User: Which surface of the target does this nanobody cover? The target is a putative pre-16S rRNA nuclease from candidate phyla bacteria.

Target: MRILSIDWGEKRIGLALSEGSFAEPYGVVSSFEELHQVVKKEGVDQVLLGLPEGKHEKQVRELSKRIKKELKIPVRLRSEVLTTQQALEKAIESGKSKKARRTLDALSAATLLQEYLDERERVRRPPRTT

Starting nanobody: QLQLVESGGGLVQAGGSMRLSCAASGSISVYVMGWHRQAPGKQRELVAAIINKVTAADDSVKGRFTISRDNTKNTVYLQMNSLKVEDTAVYYCARWPHRPGENPYWGQGTQVTVSS

Structure prediction before any mutation:
Amino acid sequence: MRILSIDWGEKRIGLALSEGSFAEPYGVVSSFEELHQVVKKEGVDQVLLGLPEGKHEKQVRELSKRIKKELKIPVRLRSEVLTTQQALEKAIESGKSKKARRTLDALSAATLLQEYLDERERVRRPPRTT
Amino acid sequence: QLQLVESGGGLVQAGGSMRLSCAASGSISVYVMGWHRQAPGKQRELVAAIINKVTAADDSVKGRFTISRDNTKNTVYLQMNSLKVEDTAVYYCARWPHRPGENPYWGQGTQVTVSS
């Protein structure tokens, strides 16, 4: 099962992929059409879509609907851990070049995916009680 | 007040490998850490970044360079494989802030020279 995580932004869309327990940063796209090409090229089975607090929630939910309808793949929405999200946003804001911002956007998408995979593993193997 | 000290640079033949270290005088565990480089006449550029156990690298070094960290030693590493002459640069370690208005902390840099 190949999962694509999406960290949506107005200017850039960060992407990461996983087929197992580890998230791999993939890259950045800037449009739905580019996203569609990645989904086809990589044979994506499921999308994990980051759901931001406050702003842009409506836009992200509309993107989820569009992916389900046009790409015909399931979408899971997930909120990021707030302190990790804040740290990544500050790093991205400090990036002065397009290359740096693209790298940090991909890191952000991979972090979202890795947090999901780790949570999924805890559900399959609950922590021991202490 | 935080100090970042890079080490491990030097001269290496093209195709070779080298590992850089960045020792921090304080905690790095919750921060975005990164390696940057600056070649002569060029602007400083991000090479790779790490937060928690998640990493990303610039396309020009993806597959060749690996960033990692050891939180018990407050140390960040850059493993550089398949080195090319164009990788010649001063390599800097950085710790990004959490709070608005704060600047990143930078190390002093370590020179990496790749000969053909």
């Amino acid at each position: 099962m190949r999962i694509l995580s999406i960290d949506w932004g107005e200017k850039r869309i960060g992407l990461a992929l996983s087929e197992g327990s580890f998230a791999e940063p993939y890259g950045v796209v800037s449009s739905f059409e580019e996203l569609h090409q990645v989904v086809k090229k990589e044979g994506v089975d499921q999308v994990l879509l980051g759901l931001p607090e406050g702003k842009h929630e409506k836009q992200v939910r509309e993107l989820s609907k569009r992916i389900k309808k046009e790409l015909k793949i399931p979408v899971r929405l997930r909120s990021e851990v707030l302190t990790t999200q804040q740290a990544l946003e500050k790093a991205i804001e400090s990036g002065k070049s397009k290359k740096a911002r693209r790298t940090l956007d991909a890191l952000s998408a991979a972090t979202l995916l890795q947090e999901y995979l780790d949570e999924r593993e805890r559900v399959r193997r609950p922590p021991r009680t202490t | 007040q935080l100090q970042l000290v890079e080490s491990g640079g030097g001269l290496v033949q093209a195709g070779g490998s080298m590992r850089l270290s960045c020792a921090a005088s304080g905690s790095i565990s919750v921060y975005v850490m990164g390696w940057h480089r600056q070649a002569p006449g060029k602007q400083r550029e991000l090479v790779a970044a790490i937060i928690n156990k998640v990493t990303a690298a610039d396309d020009s070094v993806k597959g060749r360079f690996t960033i990692s960290r050891d939180n018990t030693k407050n140390t960040v590493y850059l493993q550089m494989n398949s080195l090319k002459v164009e990788d010649t640069a001063v390599y800097y370690c950085a710790r990004w802030p959490h709070r608005p208005g704060e600047n990143p902390y930078w190390g002093q840099g370590t020179q990496v020279t790749v000969s053909s």

Advisor: It covers a mostly helical surface between target T83 and D118, plus a strand around P25. Numbering runs sequentially along each chain, with no antibody scheme. All structures and binding effects here are computed rather than measured, and may be mistaken.

User: For the first round, is the binder variant H98->L/P104->D worth synthesizing for tighter binding?

Advisor: Likely yes; predicted binding improves, making it the current lead. In CDR3, L98 keeps histidine's contact with target A87 and adds Q86, while binder W96 reaches target L104. Binder position 104 has no stable contact before or after. Extra nonpolar packing may help, but neither change is tested alone.

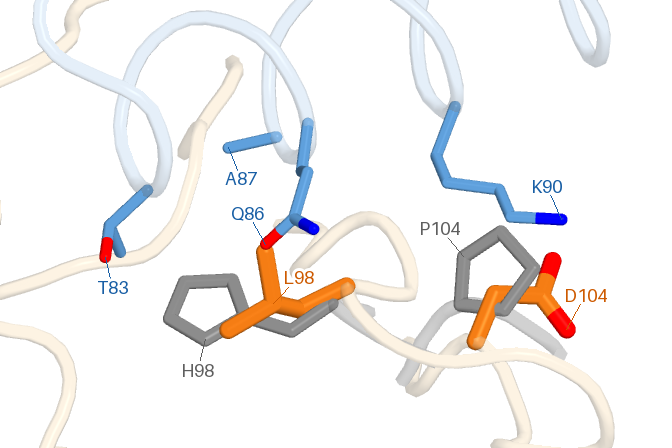
H98->L/P104->D near target Q86 and A87, with old side chains gray, new ones orange and target residues blue. These views use one predicted model apiece and draw its polar contacts as dashes; the discussion ignores those that don't recur across predictions.

User: Label T55->G as gain, loss or neutral.

Advisor: A predicted gain, and it joins the current lead. This CDR2 position only grazes target P25 and L107 either way. However, binder N52 now hydrogen-bonds to target T84, and binder K62 to the backbone of target P25 and Y26. Glycine's flexibility may let the loop settle better.

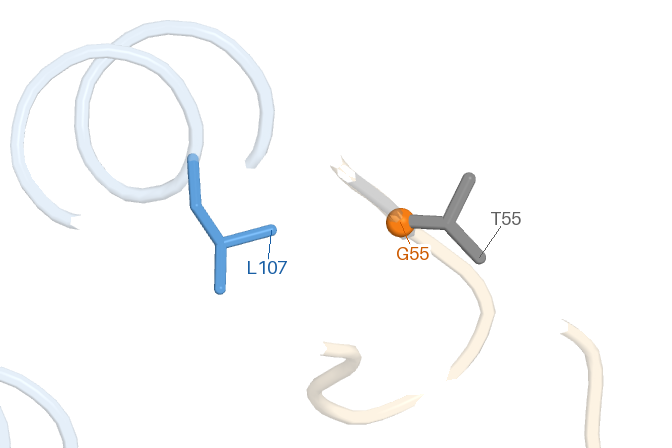
T55->G beside target L107.

User: Would I51->L be a step backward?

Advisor: More like standing still, by prediction, so I51 stays. In CDR2, leucine keeps target T84 and L88 but loses L107 and T111, and binder N52's hydrogen bond goes. Those lost contacts seem dispensable here.

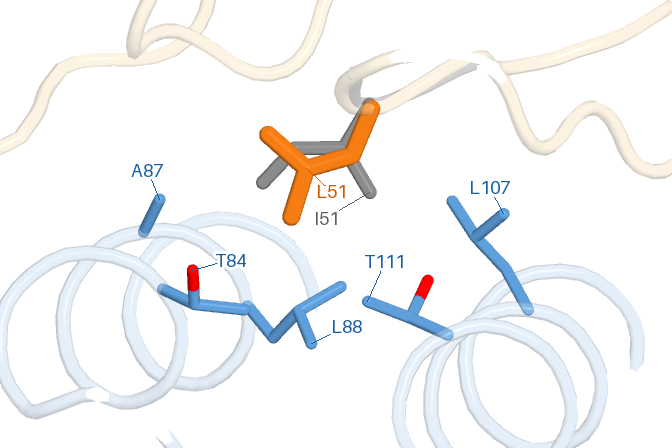
I51->L among target T84, L88, L107 and T111.

User: Is binding worse or better with V54->H/W96->S?

Advisor: Far worse, as modelled. V54 in CDR2 normally nestles against target L107, A110, T111 and Q114, while W96 in CDR3 lies on target A91 and hydrogen-bonds to S94. The variant cannot be placed reliably, so crowding by histidine and lost tryptophan packing are only guesses.

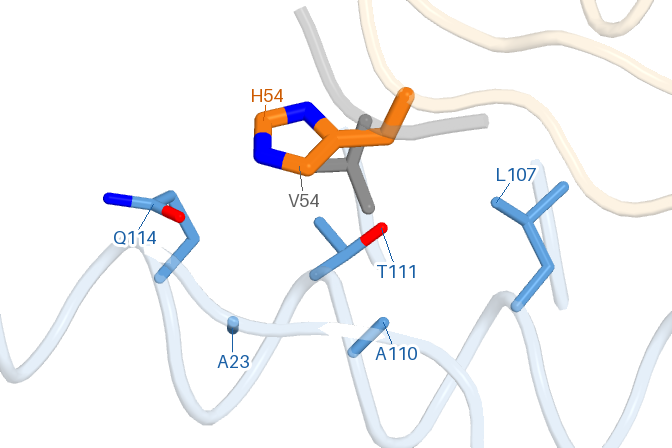
V54->H near target L107, A110, T111 and Q114.

User: Is I51->N worth making?

Advisor: No, it is expected to bind worse. Asparagine keeps target T84 and hydrogen-bonds to T111, but gives up L88 and L107. Since leucine is tolerated and retains L88, losing that hydrophobic contact is a plausible cause.

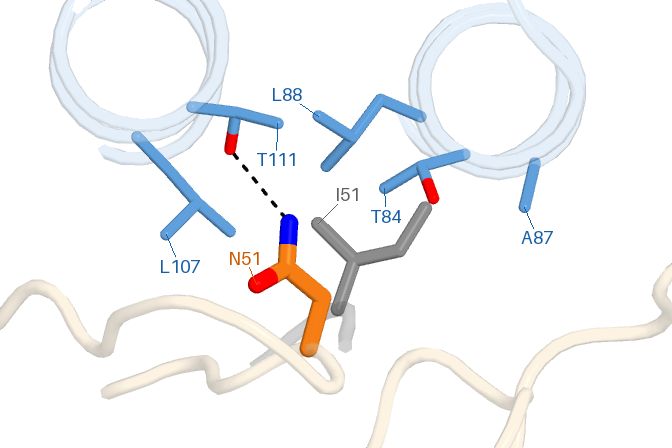
I51->N among target T84, L88, L107 and T111.

User: Gain, loss or neutral for A57->Y/W96->I?

Advisor: A large predicted loss. Isoleucine still meets target A91 but lacks tryptophan's ring NH for bonding to S94. Position 57 in CDR2 just brushes target T103 with either side chain. Binder K62 also loses target P25, and binder L98 loses target Q86. This round cannot apportion the blame.

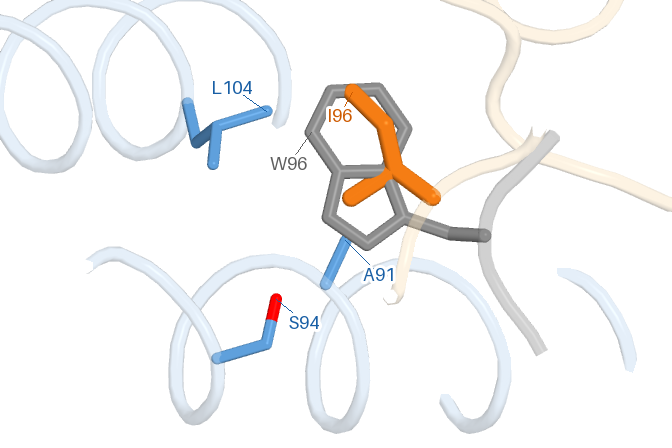
W96->I near target A91, S94 and L104.

User: Would W96->I/L98->A set the binder back?

Advisor: Yes, computed binding worsens. The bond to target S94 disappears again, and the short alanine touches A87 without reaching Q86. Both variants carrying I96 decline, which suggests that tryptophan matters.

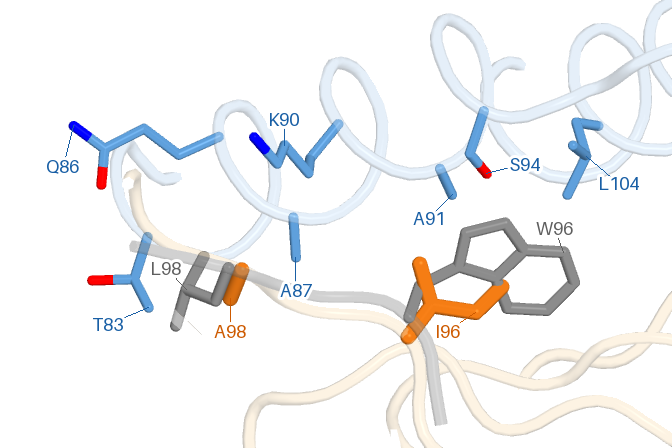
W96->I/L98->A along target Q86, A87, A91 and S94.

User: Worse or better with K53->I?

Advisor: Worse, the prediction says. This CDR2 lysine rests against target Q114 and forms a salt bridge with D118. Shorter, uncharged isoleucine holds neither, which probably explains the decline.

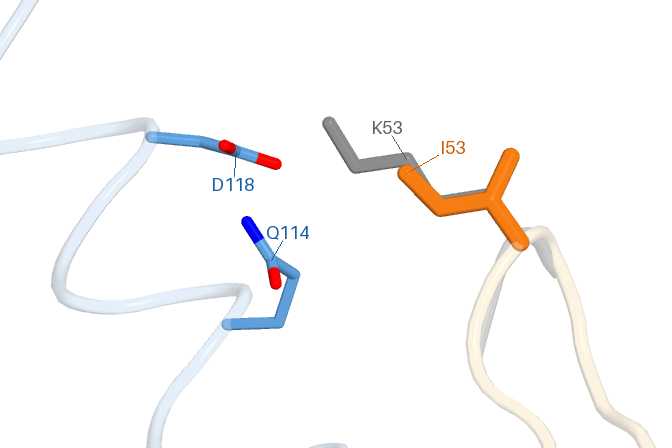
K53->I near target Q114 and D118.

User: Does V54->I merit synthesis?

Advisor: No, predicted binding weakens. Isoleucine retains target L107, A110 and Q114 but loses T111, and framework L46 parts from target L104. The site seems too snug for even one more carbon.

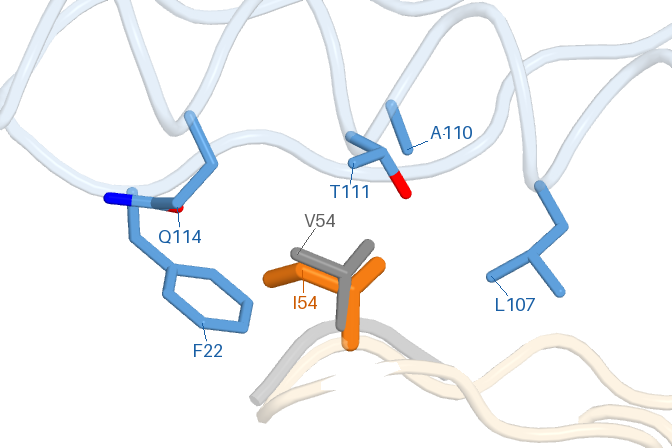
V54->I among target L107, A110, T111 and Q114.

User: How would you label V30->D/A57->Y?

Advisor: A predicted gain, and both changes enter the current lead. In CDR1, D30 contacts target T83 as valine does, while Y57 still only skims target T103. Binder K62 loses its bond to target P25. These contacts don't explain the improvement, though the result shows that Y57 is not always harmful.

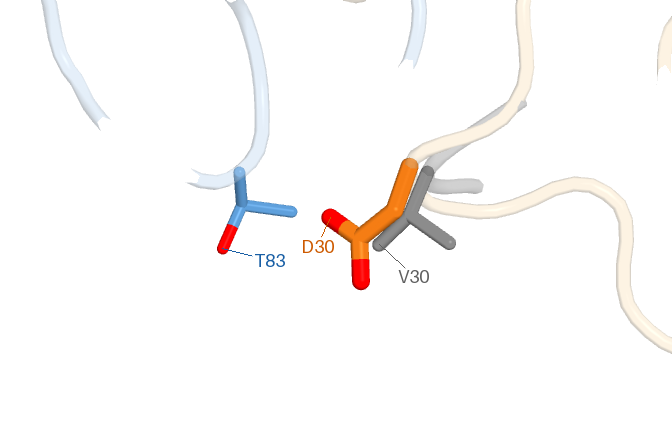
V30->D beside target T83.

User: Would V32->F/K53->H be a step backward?

Advisor: Yes, a large one in the prediction. In CDR1, phenylalanine keeps target A87 and L88 but trades A91 for L107. Binder I51 loses target T84 and L88, perhaps displaced by the ring. Histidine also forfeits lysine's contacts with target Q114 and D118, so both changes may contribute.

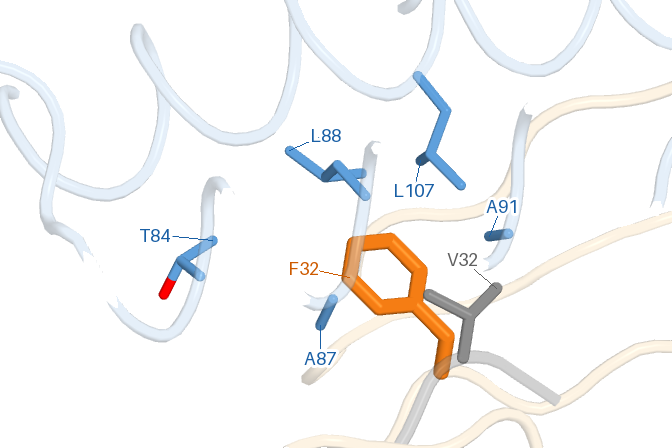
V32->F among target A87, L88, A91 and L107.

User: Is binding worse or better with N52->L/A56->L?

Advisor: It is predicted to be far worse. In the current lead's CDR2, N52 lightly touches target T84 and E115, and A56 fits against target P25 and L107. Leucine may overfill alanine's space, but there is no trustworthy model of the complex to check.

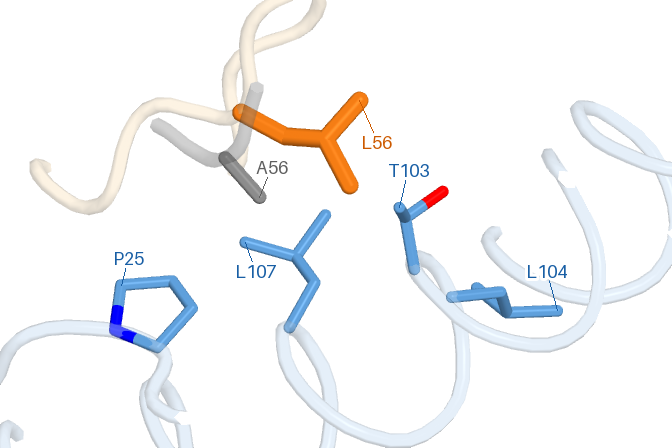
A56->L near target P25 and L107.

User: Is V32->M/D58->Q worth synthesizing?

Advisor: No, weaker binding is expected. Methionine keeps target A87 and L88 but loses A91. In CDR2, neutral glutamine gives up aspartate's salt bridge to target K99, and framework E45 loses its bridge to that lysine too. Either added bulk or lost charge could be responsible.

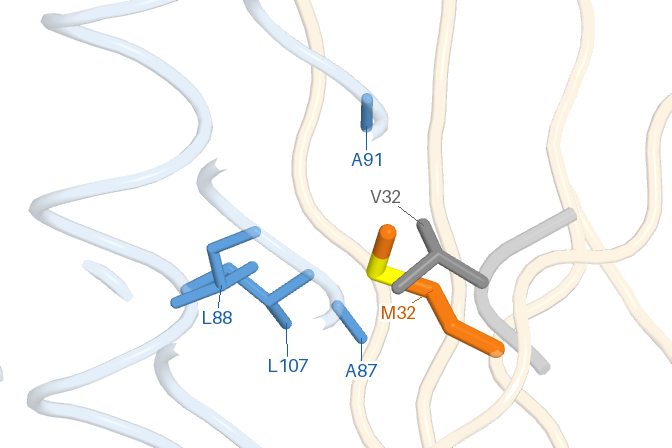
V32->M near target A87, L88 and A91.

User: Gain, loss or neutral for I51->T/P97->S?

Advisor: A computed loss. Threonine hydrogen-bonds to target T111 but abandons L88, echoing asparagine. In CDR3, serine contacts target K90 more firmly than proline does, yet neighboring W96 loses its bond to target S94, possibly because the loop loosens.

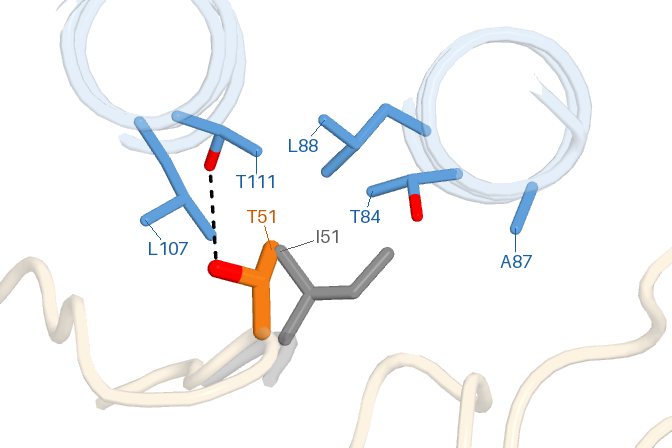
I51->T among target T84, L88, L107 and T111.

User: Would D30->W/A49->D move the binder backward?

Advisor: Yes, predicted binding falls sharply. In the current lead, D30 rests on target T83, and A49 in CDR2 lies at the fringe of target L104 and L107. A charge beside those leucines could be costly, as could tryptophan's bulk, but the variant's placement is too uncertain to tell.

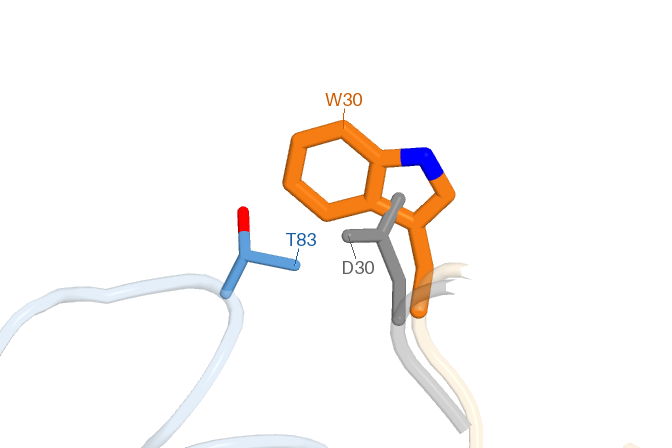
D30->W near target T83, with the variant overlaid on the earlier design's pose.

User: Worse or better with Y57->F/D58->T?

Advisor: Neither; predicted binding is about the same, so the current lead stands. Phenylalanine grazes target T103 just as tyrosine does. Threonine drops the salt bridge to target K99, suggesting that binder D58 is not essential.

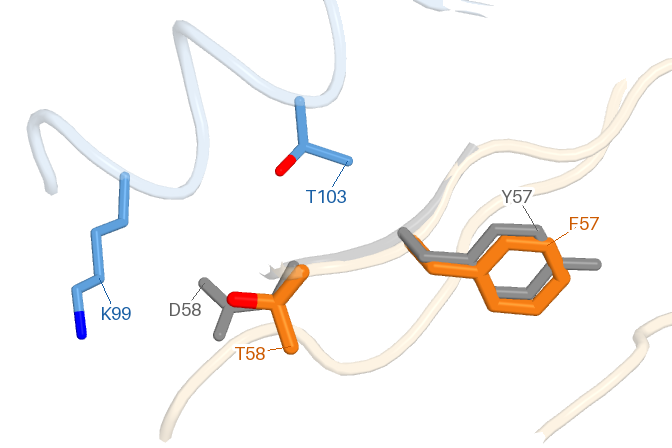
Y57->F/D58->T near target K99 and T103.

User: Which design ranks highest overall?

Advisor: The one carrying V30->D/T55->G/A57->Y/H98->L/P104->D, which is predicted to bind far better than the start and has a confidently modelled interface.

Final nanobody: QLQLVESGGGLVQAGGSMRLSCAASGSISDYVMGWHRQAPGKQRELVAAIINKVGAYDDSVKGRFTISRDNTKNTVYLQMNSLKVEDTAVYYCARWPLRPGENDYWGQGTQVTVSS

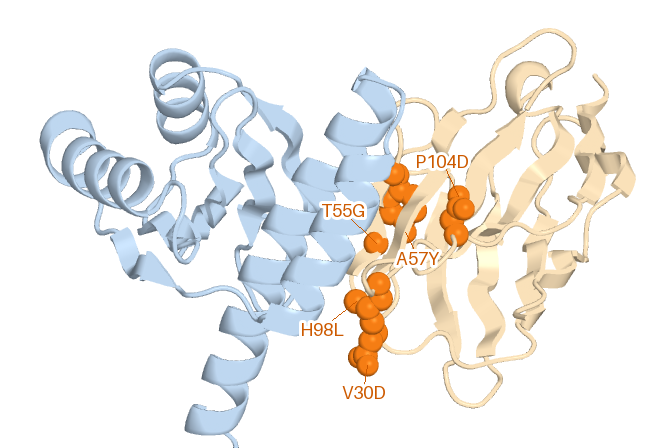
The final complex, with the target pale blue, the binder pale orange and side chains that differ from the start as orange spheres.

User: What does this target want from a binder?

Advisor: The predictions favor closely fitted hydrophobic side chains at the center: binder V32 against target A87, L88 and A91; isoleucine or leucine at 51 reaching target L88; V54 against target L107, A110 and T111; and small A56 by target P25. Framework L46 covers target A100, T103 and L104.

Around that center, they favor positively charged K53 facing target D118, W96 supplying both packing and a hydrogen bond to target S94, and flexible glycine at 55. Binder L98, on target Q86 and A87, and D30, on target T83, each belong to a favorable pair of changes. Binder E45 and D58 meet target K99, though D58 appears replaceable.

They disfavor polar residues at binder position 51, extra bulk at 54 and losing the charge at 53. On the evidence of paired changes only, they also argue against enlarging 32 or 56, putting a charge at 49, or replacing W96.